Fitting a helical minibinder to thioredoxin

A protein surface that mixes oily side chains with charged and polar ones poses an awkward chemical problem. Covering the oily parts releases ordered water, but covering their polar neighbors breaks hydrogen bonds that a binder must somehow replace. The target here, thioredoxin, offered such a surface, spread over several helices and the edge of a sheet. All structures and binding effects described here were computed, and none has been tested by experiment.

The target sequence was: MAVVELNKESFQKTVTGSDFVIVDFWAPWCGPCRSFAPTYEKVSDDHPNIIFAKVNTEEEREIAQYFQIRSIPTLMIFRENVIIFNQPGALPEGSFRELVQKAGELDMVEVHKQIKEENNST

The starting binder, 93 residues in four helices, was: DSIDSAIKRDVSKGAKQVNYLAKFFQMKIYEEYLKKLKKAKKAGDKKEIKRVLKEHKEALRELKKELKPFLGKSEKEFDRRSKRLIRRLERLA

Predicted structure:
């Protein structure tokens, strides 16, 4: 599946429209970002049911600022509108595949329960 | 270990993140429809103005549907923000 470029107009729709979205925050001047891109695309081909997206932080400064992106690359994973991973650094292919697998295996029923309970407390 | 620990740590921030995302997305939806409204007003297109206002309300309703399972007590604050943004766009029409 092709990696999707996101901007301020498409970011919300993509994140809320799918239950599994991965975002690669990057910039053209970032050597490690460019080195990671082939791995990111390769893994995306094996997961057609997951949205693999990217955000160019030079073009989308408001998104980057809002999510407090302080270094790139940064990987962010949304499951069912919850950020379940937000860490700087590229990953080797094996580690990235493990991350994708573990993100998919996360018990979202329990995560939703915890969030709802926190939001209901006074 | 390190991947599991990172996921656990990031998940523990979940409630704050959902409310933060809700506010961010409500504002981005408003900004999108404000641009459309300004274009429609410049064109003098009364039919498009009416459509933009309607679609803005619809977009906020759809966002609420996606987030409602998590909102809990924050649902009222979400509704108040949406109402404020709807009124703001209507005033500019």

Each mutant was built on the running best and compared with it, beginning with the starting design.

K73→Q changed a lysine in binder helix 4 that lay against target N120 and made a backbone hydrogen bond to it. Given this mutation, the binder was predicted to bind worse. The glutamine touched target N119 and N120, and binder F24 and L71 gained contacts, but binder N19 lost its hydrogen bond to N119. That exchange, or the lost charge, may have been the cost.

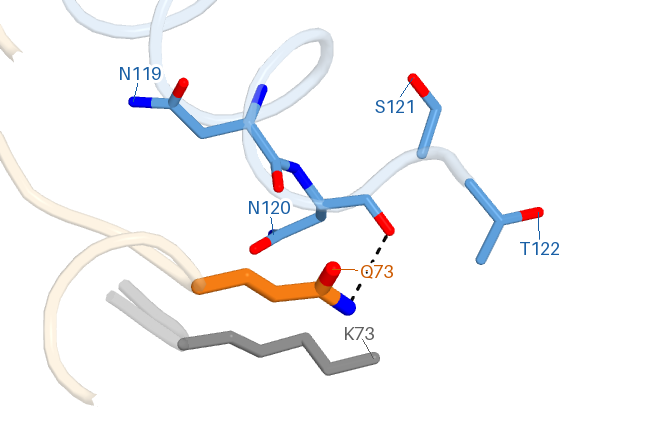
Binder K73→Q beside target N119 and N120, with the old side chain gray, the new one orange and target residues blue. In every panel, a dashed line is a polar contact in that particular model; the text counts only contacts that most of the models share.

V11→K replaced a helix 1 valine that nestled against target I84 and V111. Introducing it brought a steep decline in predicted binding. The complex could not be modeled reliably, plausibly because a long, charged side chain suits this oily spot poorly.

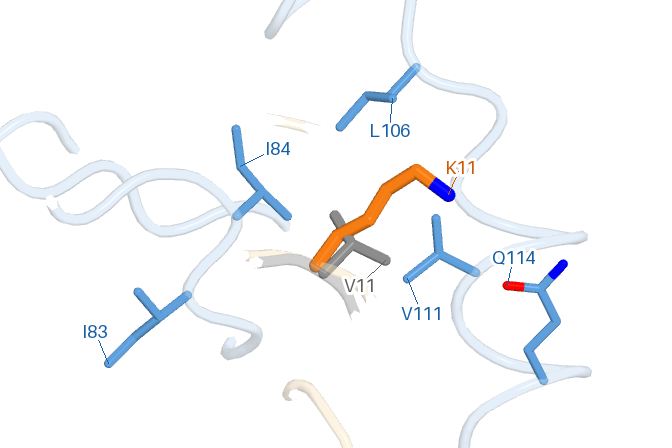
Binder V11→K near target I84, L106 and V111.

F24→N exchanged a helix 2 phenylalanine that rested on target Y66 and F67. With it installed, the design was expected to be a far inferior binder. No dependable bound arrangement emerged, but a small amide probably could not replace a ring lying among other rings.

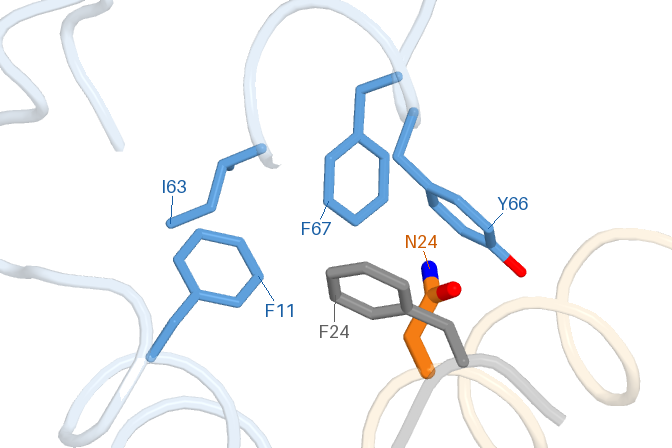
Binder F24→N, overlaid on the earlier pose, near target Y66 and F67.

I3→A shortened a helix 1 isoleucine that touched target E98, L99 and K102. Under this mutation, computed affinity went down sharply. The binder's placement became uncertain, and a lone methyl group likely left too much of the patch uncovered.

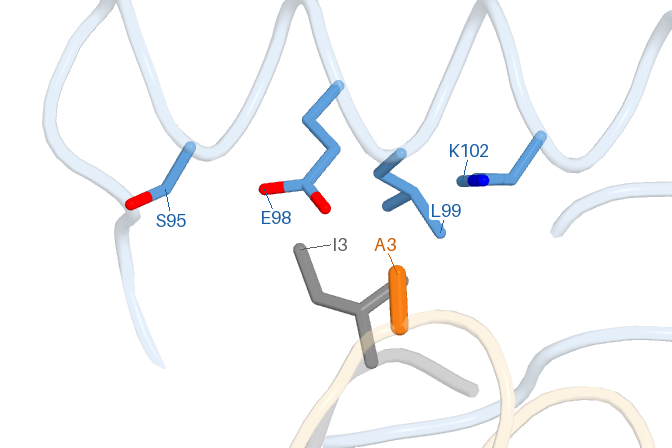
Binder I3→A facing target E98, L99 and K102.

L63→S altered a helix 3 leucine that only grazed target Q12 and T16. Given serine, the binder was predicted to bind worse. Its position was unresolved, and such slight contacts hardly explain the loss. The leucine may have supported the binder's own fold.

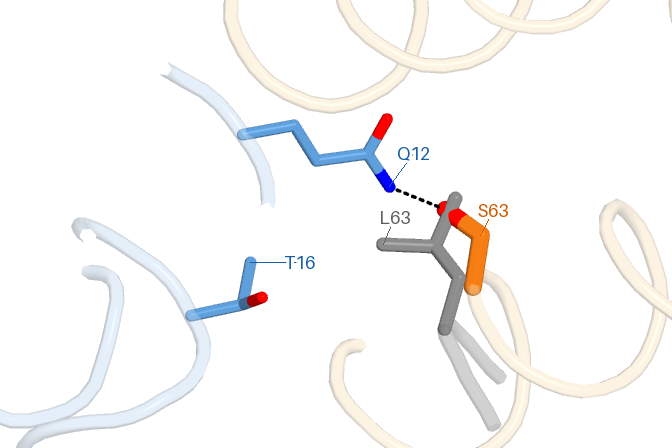
Binder L63→S near target Q12 and T16.

E31→R reversed the charge of a helix 2 glutamate that sat close to the similarly negative target E62. The result was a decline in predicted binding. Opposite charges should attract, and with no trustworthy model of the complex, the reason remained unclear.

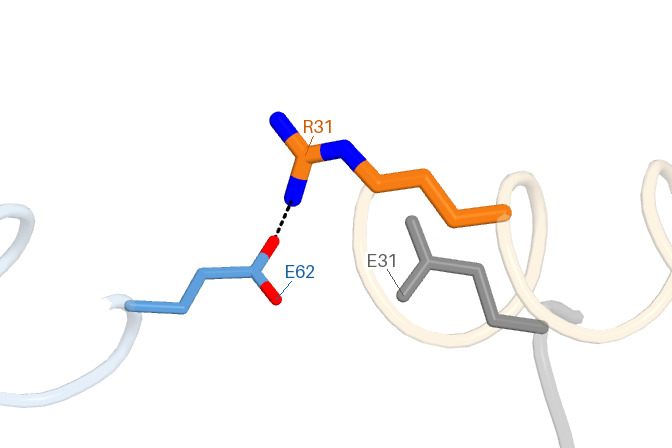
Binder E31→R opposite target E62.

E31→K put a different positive side chain next to target E62. With lysine installed, the design was modeled as an inferior binder. It too lacked a reliable placement, and the two results suggested that this apparent repulsion was not what limited binding.

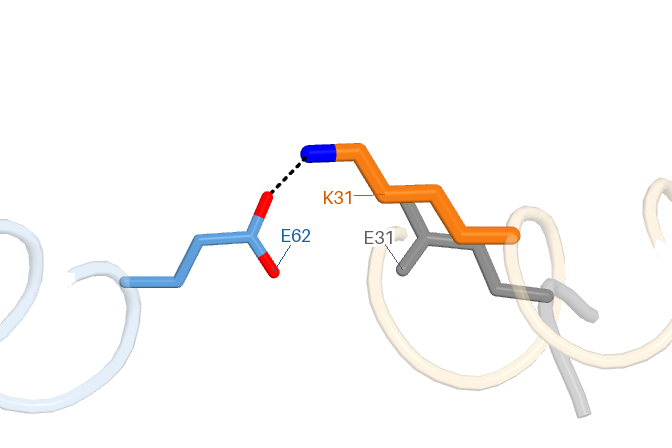
Binder E31→K opposite target E62.

L63→E put a charge in place of the binder leucine that skimmed target Q12 and T16. Predicted affinity went down, and no clear binding geometry emerged. As with serine, the loss of hydrophobic bulk was a plausible cause.

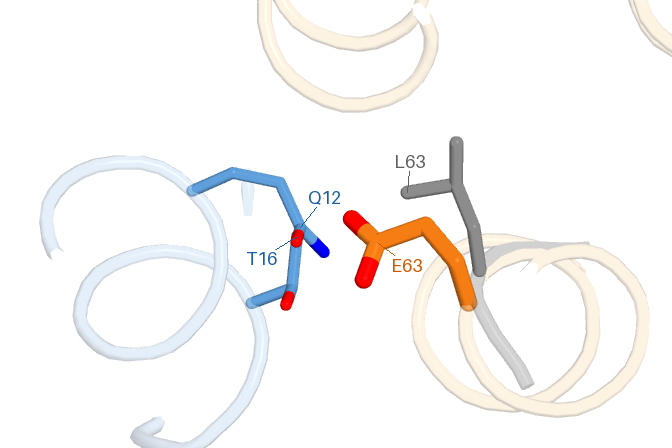
Binder L63→E, overlaid on the earlier pose, near target Q12 and T16.

I7→F enlarged a helix 1 isoleucine seated among target L99, K102 and L106. Given the ring, the binder was expected to bind worse. Its contacts could not be assigned with confidence, but since phenylalanine is also oily, size or shape was the likelier problem.

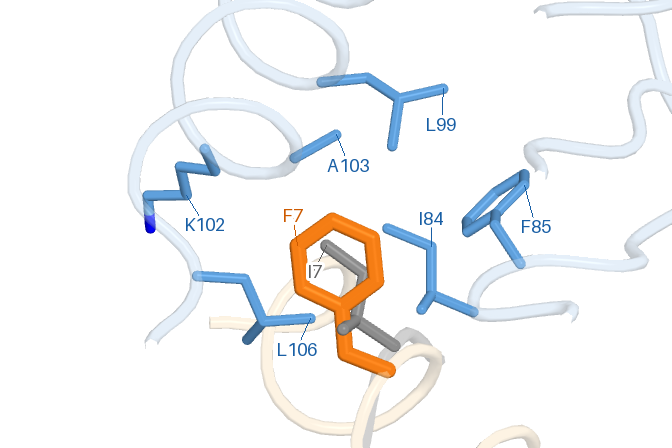
Binder I7→F among target L99, K102 and L106.

I3→N placed an amide where the binder's isoleucine met target E98, L99 and K102. This brought a decline in computed binding and left the docking uncertain. The penalty was milder than with alanine, perhaps because asparagine, though polar, kept more of the original bulk.

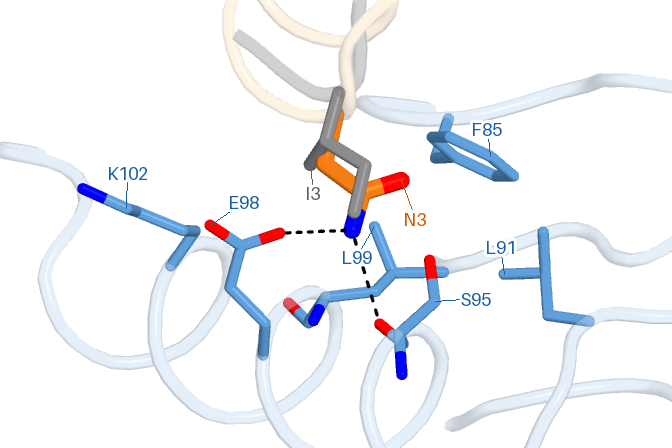
Binder I3→N facing target E98, L99 and K102.

K73→E reversed the charge of the binder lysine beside target N120. With it installed, the design was predicted to be an inferior binder, and its bound position was unsettled. Glutamate and glutamine both give up lysine's reach and positive charge, so either feature might have mattered.

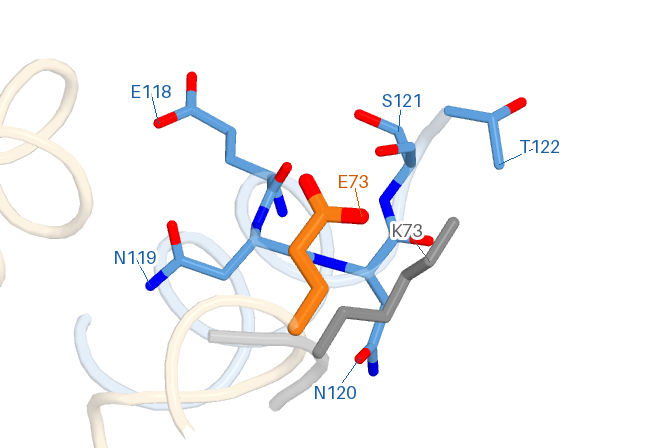
Binder K73→E, overlaid on the earlier pose, near target E118, N119 and N120.

I7→T set a smaller, hydroxyl-bearing residue where the binder's isoleucine touched target L99, K102 and L106. Under this mutation, modeled affinity fell a long way. There was no reliable structure to inspect, but burying a hydroxyl between leucines would probably be costly.

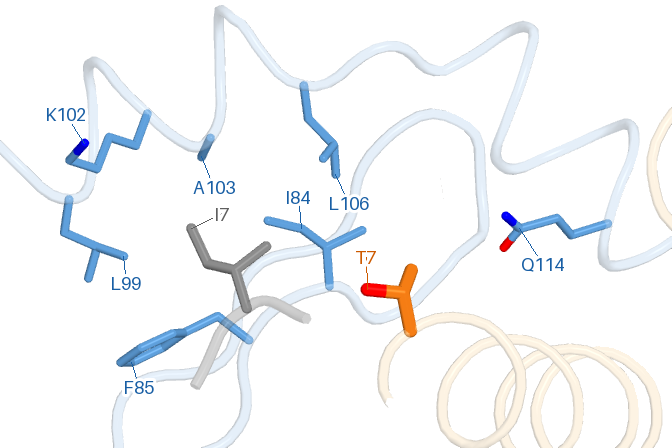
Binder I7→T, overlaid on the earlier pose, among target L99, K102 and L106.

Y20→S and F25→M came together in helix 2. The tyrosine had leaned on target Y66 and made a backbone hydrogen bond to it, while the phenylalanine covered target F11, Q12, V15 and T16. Given both, the binder was predicted to bind worse. Serine only brushed target Y66 and F67, and methionine kept just Q12 and T16. Other losses included the salt bridge from binder K28 to target E62. Reduced aromatic packing was a likely cause, though neither mutation could be blamed alone.

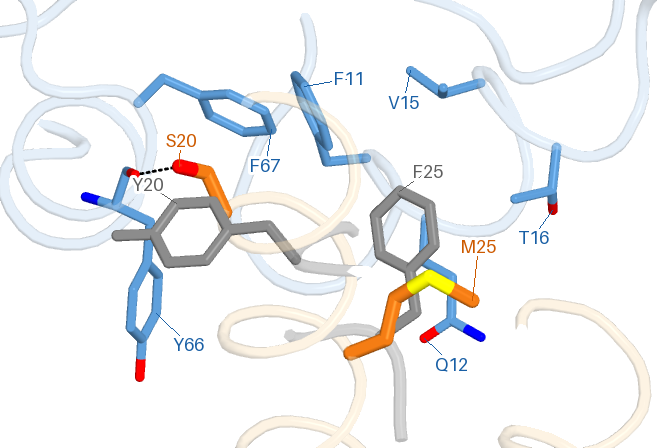
Binder Y20→S and F25→M with target F11, Q12, V15, T16, Y66 and F67.

D10→E lengthened a helix 1 aspartate that touched target F85 and N86 and hydrogen bonded to Q87 and the N86 backbone. Introducing it gave an improvement in predicted binding. Those hydrogen bonds disappeared, as did one from binder E66 to target N81, but the glutamate lay along target I83, I84, F85 and N86. Its extra methylene apparently let it cover more of the strand with the same charge. This mutant became the running best.

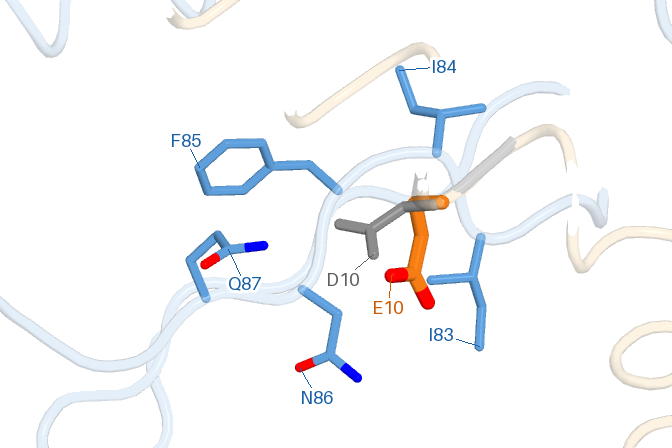
Binder D10→E along target I83 through Q87.

E31→R was then made alongside E10, again replacing the binder glutamate near target E62. With it installed, the design was computed to be an inferior binder. The arginine did form a salt bridge with E62, but binder K28 lost its own, and binder N19 and I29 lost contact with target N119 and Q12. The new bridge seemed merely to displace an existing one, and E31 stayed.

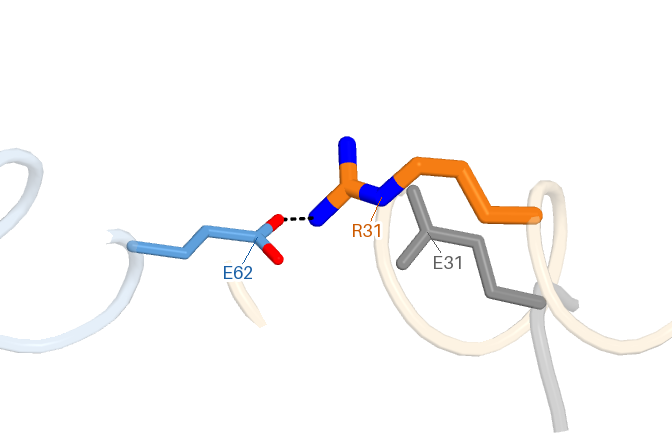
Binder E31→R beside target E62.

E66→A trimmed a helix 3 glutamate that now scarcely reached target T16 and N81. Under this mutation, predicted affinity went up greatly. The backbone hydrogen bond to N81 returned, and further hydrogen bonds joined binder A15, Q17 and L71 to target E118, I83 and N119, respectively. Removing a charged group with little to do at the interface may have let the whole binder seat better. The mutation was carried forward with D10→E.

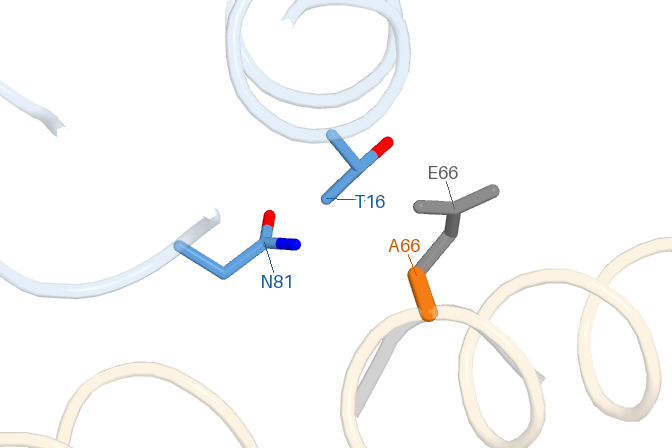
Binder E66→A near target T16 and N81.

Y20→Q and L67→F were made as a pair. The binder's tyrosine had lain against target Y66 and hydrogen bonded with it, and its helix 3 leucine touched target N81. Given both, the binder was expected to bind better. The glutamine kept a backbone hydrogen bond to Y66 without the packing, and the phenylalanine stayed on N81. Binder L21 gained a backbone hydrogen bond to Y66, while binder L63 and A66 settled onto target Q12 and T16. A snugger helix 3 might explain the gain, although neither mutation was tested alone. Both joined the running best.

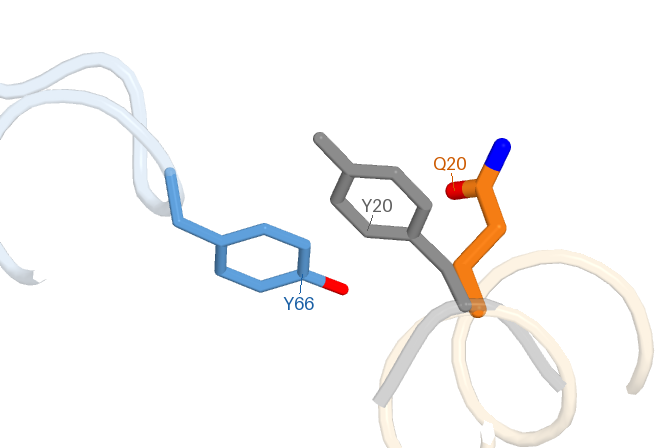
Binder Y20→Q beside target Y66.

I7→V removed one carbon from the binder isoleucine, which by then touched target K102 and L106. It produced no appreciable shift in predicted binding. Valine kept only the L106 contact, which apparently sufficed. Because valine and threonine are nearly the same shape, polarity was probably threonine's main fault, though the two were tried in different backgrounds. The running best kept I7.

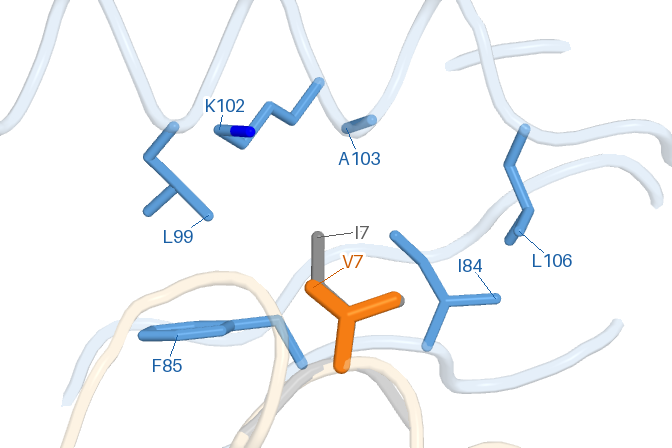
Binder I7→V among target L99, K102 and L106.

The best design overall carried D10→E, Y20→Q, E66→A and L67→F. Its interface was modeled with confidence, and it was predicted to bind far better than the start.

Its sequence was: DSIDSAIKREVSKGAKQVNQLAKFFQMKIYEEYLKKLKKAKKAGDKKEIKRVLKEHKEALRELKKAFKPFLGKSEKEFDRRSKRLIRRLERLA

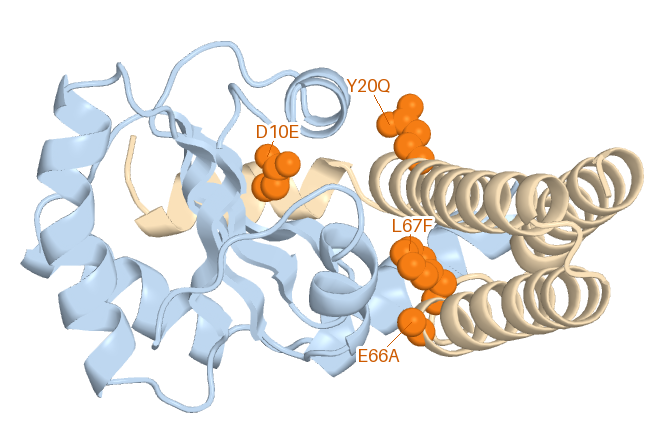
The whole final complex, with the target pale blue, the binder pale orange and side chains that differ from the start as orange spheres.

Against this target, the predictions favored well-fitted hydrophobic anchors. In binder helix 1, that meant isoleucine at position 3 against target L99, isoleucine or valine at 7 against L106, and valine at 11 against I84 and V111. In helix 2, it meant phenylalanine at 24 against target Y66, and possibly another at 25 over F11 and V15. Around these anchors, the models preferred glutamate at binder position 10 along the target's strand, a small alanine at 66 near target N81, and glutamine at 20 together with phenylalanine at 67.

The predictions disfavored polar or charged replacements at the anchors, a very small residue at binder position 3 and an aromatic ring at 7. They also favored leaving binder L63, K73 and E31 alone. A positive charge at 31 was predicted to hurt even when it reached target E62, perhaps because binder K28 already served as that residue's partner.